Target, DUF7352 domain-containing protein from Candidatus Woesebacteria bacterium RBG_13_36_22: MKTIWKYKLSLDNSNDISVPYASQNIRIPIRSVILDVQEQRGIPCLWALVEDTNKIVERHIRIYGTGHKIDQFDQHVYIGTFQFHDYGLVFHVFEFIDK

Starting nanobody (VHH), numbered sequentially: QVQLVESGGGLVQAGDSLRLSCAASGRTSSLLTVAWFRQAPGKEREFVAAITLKIGFTYYADSVRGRFTISKDNAKNTVNLRMNSLKSEDTAIYYCAADEKARDYFELRPENFDYWGQGTQVTVSS

In silico complex, binder last:
């Protein structure tokens, strides 16, 4: 069935202090199309169009704050930008493509 | 209404590690950003690291990224700066600063912060 799944994202960047981004993998059906990212009630979320019978793969997500340097930019696919309306902080979400 | 006190400075050798602490007291529930700045003799204060208290997102100057870690300790009501692989160029007075506004990286400048500690000296010898 083709449908839309929601993924909660994390801004926790404490796991690797050498990089200026938060990173995580999402478990998602292969060939899914990422649609958008938005903040909902303090939680960054990602929506994707999925075929729920397809096999699960991992896709690598990186989240940067405004002003941070992005290394290996050619390996980044832009997904979207969100902000926390209550605080005005702005974050930019990419998929990172390992070779 | 907010008081900041730095501690943990001292004299160390190049390559050593040091941990600075910033203790906050008073009306601290309104604080949203804590940052470390440093000032070498004859130079202006420069940004080192910051943390957004509600979200926990961290910012670093390029000169310290990968060597320094900013963190908060809610049990002790402190913000800490762990400094590894220290170099002589890290010698400075280190200041803790705090503000009641959420701040993006481009806004992490001394003139944008309302609360300051007295500073703690860090000296790195070769």
């Amino acid at each position: 069935m083709k449908t839309i799944w929601k993924y909660k994202l994390s801004l926790d960047n404490s796991n690797d202090i050498s990089v200026p981004y938060a990173s995580q993998n999402i478990r998602i059906p292969i060939r899914s199309v990422i649609l958008d990212v938005q903040e909902q009630r303090g939680i960054p979320c990602l929506w994707a169009l999925v075929e729920d019978t397809n096999k699960i793969v991992e896709r690598h997500i990186r989240i940067y704050g405004t002003g941070h340097k992005i290394d290996q930019f050619d390996q980044h696919v832009y997904i979207g930008t969100f902000q926390f309306h209550d605080y005005g902080l702005v974050f930019h979400v990419f998929e990172f493509i390992d070779k | 209404q907010v008081q900041l006190v730095e501690s943990g400075g001292g004299l160390v050798q190049a390559g050593d590690s040091l941990r600075l602490s910033c203790a906050a007291s008073g009306r601290t529930s309104s604080l949203l950003t804590v940052a470390w700045f440093r000032q070498a003799p004859g130079k202006e204060r420069e940004f080192v690291a910051a943390i957004t208290l509600k979200i926990g997102f961290t910012y670093y100057a390029d000169s310290v990224r990968g060597r320094f870690t900013i963190s908060k300790d809610n049990a002790k009501n402190t913000v800490n700066l762990r400094m590894n692989s220290l170099k002589s160029e890290d010698t400075a007075i280190y200041y803790c600063a705090a503000d009641e506004k959420a701040r993006d990286y481009f806004e992490l400048r001394p003139e944008n912060f309302d609360y300051w500690g007295q500073g703690t000296q860090v000296t790195v010898s070769s």

All structures and effects here are computed predictions, with no binding measurements behind them.

## Step 1: Y105H

Y105H, in CDR3, is predicted to weaken binding sharply. The starting tyrosine rests against target G67 and H68, whereas the histidine variant cannot be placed reliably. A smaller, more polar ring may cover this loop less well. The starting design remains the reference.

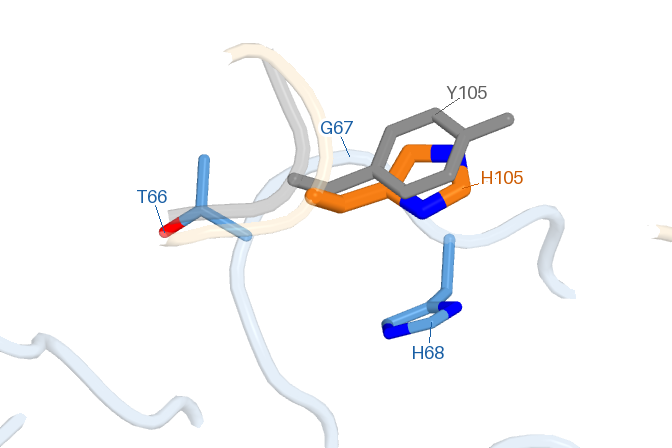
Y105H near target T66, G67 and H68, with the old side chain gray, the new one orange and target residues blue. In every panel, a dashed line is a polar contact in that particular model; the text counts only contacts that most of the models share.

## Step 2: I55L, Y105F

Together, I55L in CDR2 and Y105F are expected to reduce affinity. In the reference, I55 sits among hydrophobic target residues L11, F84, Y87 and L89. Both mutations are conservative, yet the variant's binding mode is uncertain, and neither can be singled out.

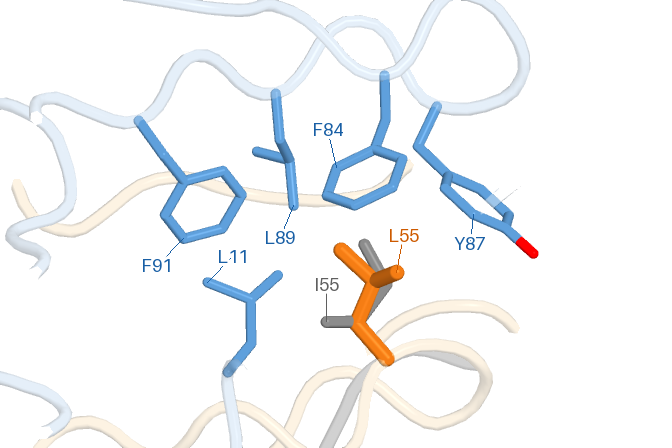
I55L beside target L11, F84, Y87, L89 and F91.

## Step 3: F57A

A large loss of affinity is predicted for F57A in CDR2. The phenylalanine touches target N13, H68 and F91, and without it no dependable complex emerges. A methyl group probably leaves too much of that space empty.

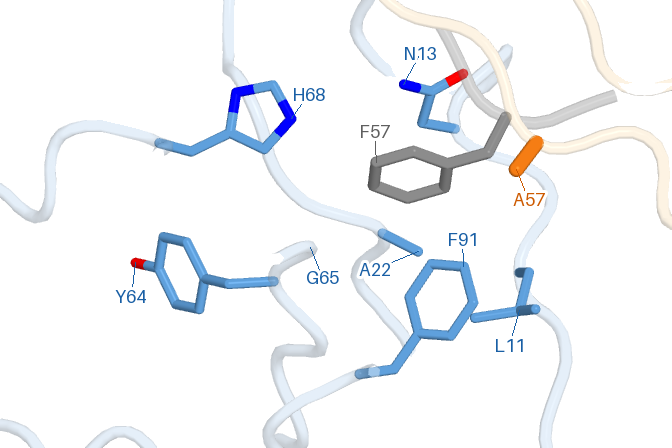
F57A with target N13, H68, F91 and nearby residues.

## Step 4: I55M, A102M, Y105N

Combining I55M with the CDR3 mutations A102M and Y105N is expected to reduce affinity greatly. Binder A102 lies against target Y87 and L89, where methionine might be crowded, and asparagine removes the ring at 105. With no trustworthy pose, the cause stays open.

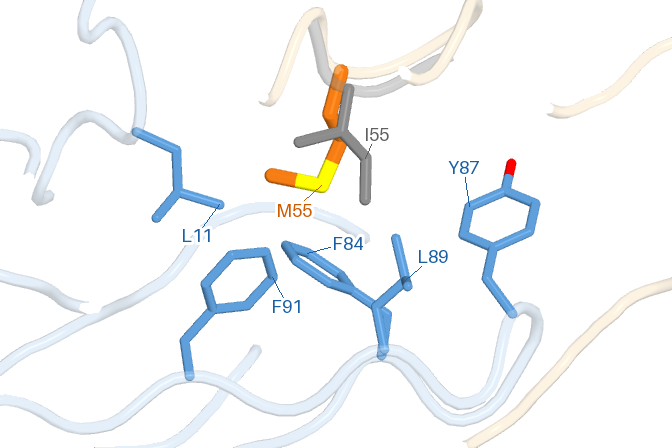
I55M overlaid on the earlier pose, near target L11, F84, Y87, L89 and F91.

## Step 5: I55L, F57W

I55L paired with F57W is predicted to strengthen binding. Leucine keeps target F84 and Y87, trading L11 and L89 for F91. Tryptophan keeps target N13 and F91, leaves H68, and reaches L11, Y21, A22 and Y64. Binder framework G66 also gains a backbone hydrogen bond with target I17.

The broader indole plausibly fills this largely hydrophobic site better, though the two contributions are not separated. This variant becomes the reference.

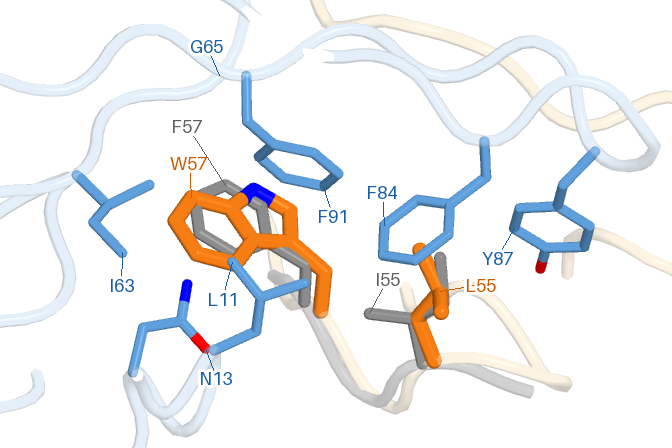
F57W and I55L among target L11, N13, F84, Y87 and F91.

## Step 6: K54V, Y105F

K54V in CDR2, together with Y105F, is expected to reduce affinity. Position 54 still touches target Y87, and position 105 still meets target G67 and H68. The contacts do not account for the loss, and the pair is dropped.

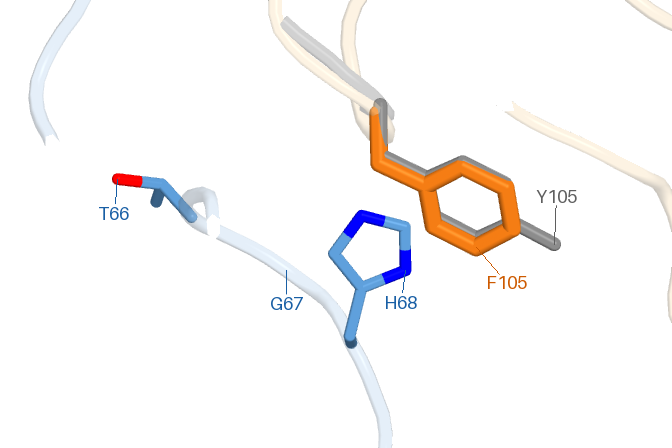
Y105F beside target T66, G67 and H68.

## Step 7: T58V

The CDR2 mutation T58V is expected to enhance affinity. The backbone hydrogen bond to target N13 survives, while threonine's other hydrogen bond to N13 gives way to packing against N13 and S14. Valine has nearly the same shape, so close nonpolar contact may be worth more here than a hydroxyl. V58 joins the reference.

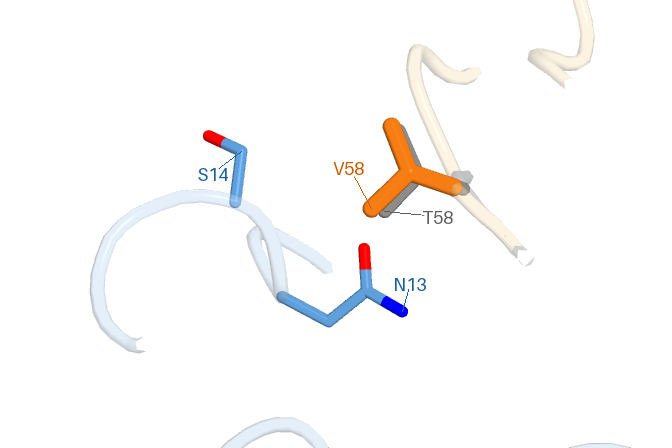
T58V next to target N13 and S14.

## Step 8: Y59E, R103F, F106Y

Y59E in CDR2, with R103F and F106Y in CDR3, is predicted to strengthen binding. Glutamate hydrogen-bonds to target H68, where tyrosine only packed. Position 103 grazes target L89 before and after, and position 106 loosens its contact with target T66 and G67. Binder Y105 loses target G67 but gains a backbone hydrogen bond with T66.

The new hydrogen bonds could explain the gain, but no single mutation can be credited. All three are carried forward.

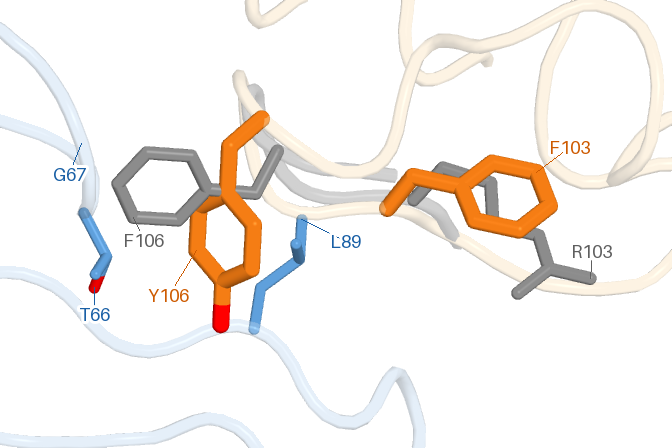
F106Y and R103F near target T66, G67 and L89.

## Step 9: K54F

K54F is predicted to weaken binding severely. Lysine lies against target Y87, and the phenylalanine variant has no reliable placement. The site may suit a slender, flexible chain or its charge better than a rigid ring.

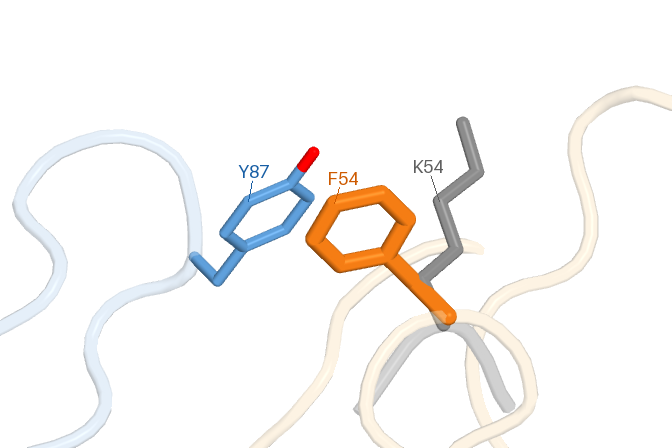
K54F beside target Y87.

## Step 10: K54F, D104N

With D104N in CDR3 alongside K54F, affinity is again expected to fall steeply. Binder D104 touches target T66 in the reference, but this variant's pose is uncertain. K54F alone already causes a large loss, so all that can be said is that neutralizing D104 does not rescue it.

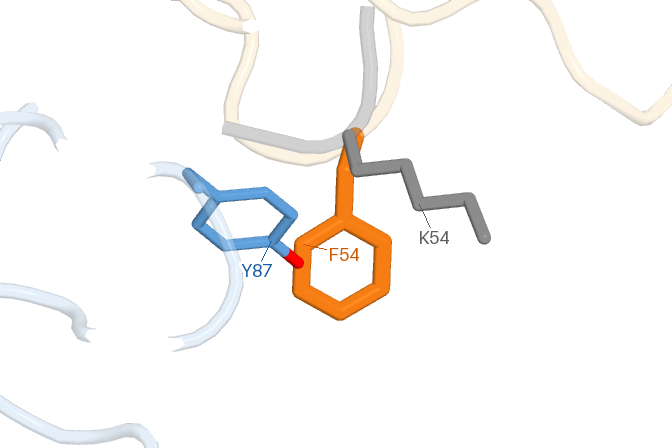
K54F overlaid on the earlier pose, beside target Y87.

## Step 11: L55R

L55R is expected to reduce affinity drastically. Leucine nestles against target F84, Y87 and F91, while arginine yields no convincing complex. Burying a long, charged side chain in this aromatic cluster is probably costly.

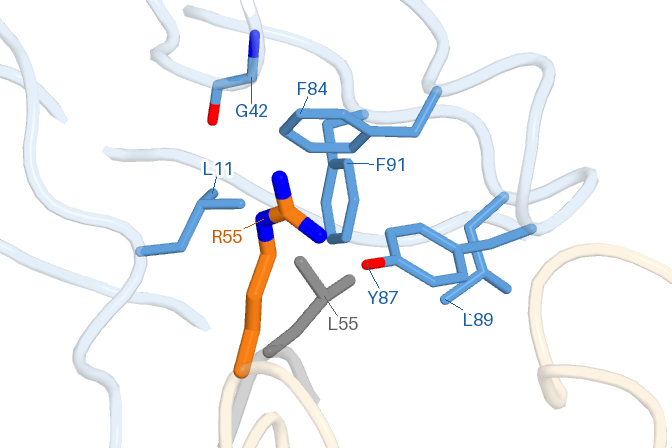
L55R overlaid on the earlier pose, near target F84, Y87 and F91.

## Step 12: T52W, W57L

The CDR2 pair T52W and W57L is predicted to weaken binding greatly. Position 52 still touches only target L89 despite its added bulk. L57 retains target L11 and F91 but gives up N13, A22 and Y64.

Binder L55 loses target F91, V58 stops packing against target N13, and Y105 loses its backbone hydrogen bond. A new hydrogen bond from binder D104 to the target V90 backbone does not compensate. Shrinking position 57 is a likely cause, although W52 may contribute.

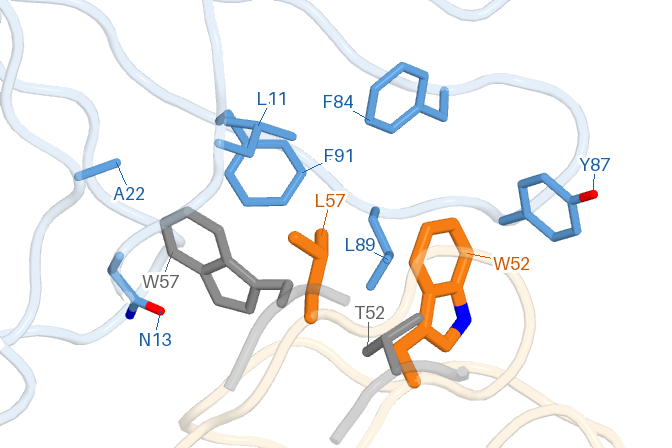
W57L and T52W with target L11, N13, A22, L89 and F91.

## Step 13: Y105F

On its own, Y105F is expected to leave affinity essentially unchanged. The ring stays against target H68, though the backbone hydrogen bond with target T66 disappears. The hydroxyl seems dispensable in this background, which hints that K54V drove the loss in step 6. The reference keeps Y105.

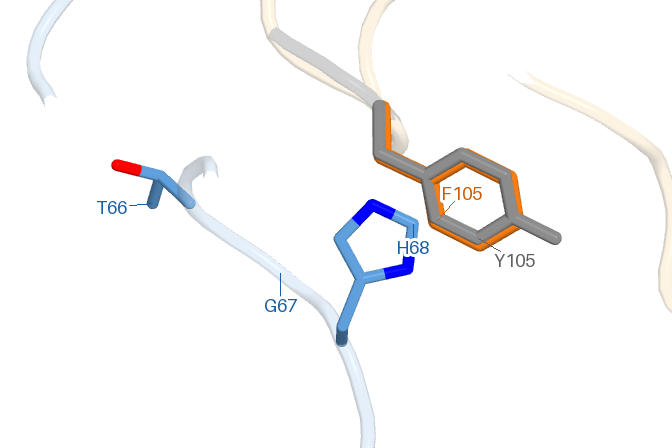
Y105F near target T66, G67 and H68.

## Step 14: L55I, W57F

Reverting to the starting residues with L55I and W57F is predicted to weaken binding sharply. Isoleucine meets the same three target aromatics as leucine. Phenylalanine holds target L11, N13 and F91 but misses A22 and Y64. This points to the reach of tryptophan, without ruling out an effect of branching at 55.

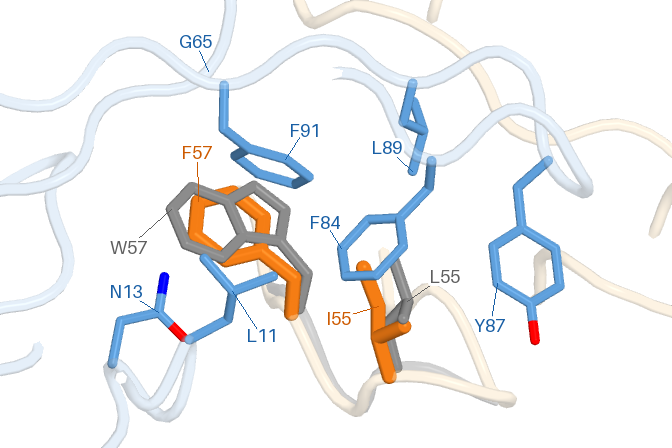
W57F and L55I among target L11, N13, F84, Y87 and F91.

## Step 15: E59Q

Predicted affinity holds about level with E59Q. Glutamine preserves the hydrogen bond to target H68 and also packs against it. Binder Y105 regains target G67, while W57 loses target A22. The negative charge appears unnecessary, but E59 stays in the reference.

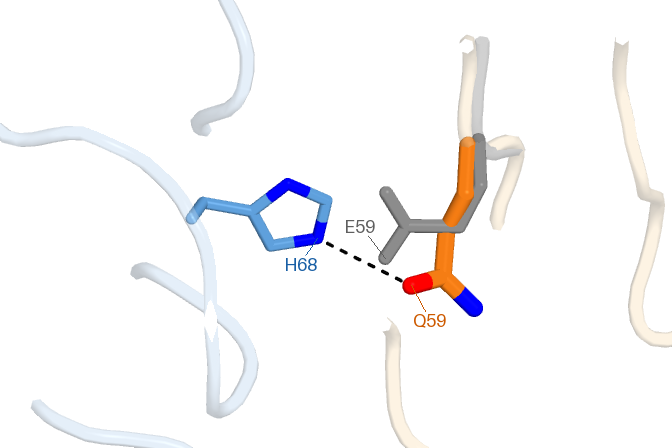
E59Q beside target H68.

## Step 16: V58T, Y105V

V58T with Y105V is expected to reduce affinity. Threonine again exchanges packing on target N13 for a hydrogen bond. V105 touches target G67 and H68 but lacks the backbone bond to T66. Binder T69 and Y106 settle against target I17 and T66, respectively, and W57 loses target A22. Undoing step 7 could explain the decline, so valine's effect at 105 is unclear.

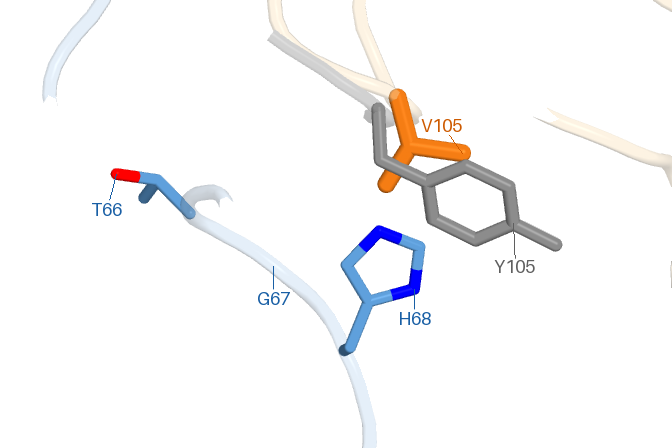
Y105V next to target T66, G67 and H68.

## Step 17: D104E, Y106V

D104E with Y106V is predicted to make little difference to binding. The longer glutamate adds a hydrogen bond to target T66, while position 106 goes from faint contact to no consistent contact. Binder T52 loses target L89, and Y105 loses its backbone bond. Gains and losses may cancel, and the reference stands.

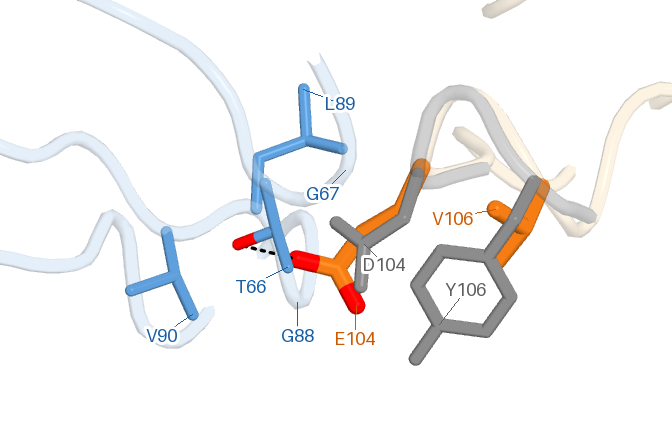
D104E and Y106V near target T66, G67 and L89.

## The final design

The best design is the reference from step 8, carrying I55L, F57W, T58V, Y59E, R103F and F106Y. It is predicted to bind far more strongly than the start, with a confidently modelled interface.

Final sequence: QVQLVESGGGLVQAGDSLRLSCAASGRTSSLLTVAWFRQAPGKEREFVAAITLKLGWVEYADSVRGRFTISKDNAKNTVNLRMNSLKSEDTAIYYCAADEKAFDYYELRPENFDYWGQGTQVTVSS

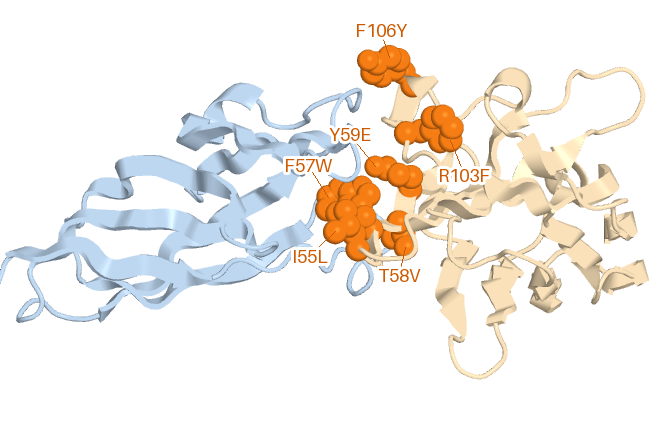
The final complex, with the target pale blue, the binder pale orange and side chains that differ from the start as orange spheres.

## What the target wants

The predictions favor a hydrophobic core supplied by CDR2: leucine at binder 55 against target F84, Y87 and F91, paired with tryptophan at 57 spanning target L11, N13, A22, Y64 and F91. Beside it, they favor valine at 58 against target N13, and either glutamate or glutamine at 59 to hydrogen-bond with target H68.

Lysine is the preferred residue tried at binder 54, next to target Y87. At 105, tyrosine or phenylalanine serves against target H68, while 103 and 106 are peripheral in the final model. The binder framework also participates, with Y60, R65 and a G66 backbone hydrogen bond engaging target I17 through P20.

The predictions argue against smaller residues at 57, arginine at 55, phenylalanine at 54 and, at least in the starting background, histidine at 105.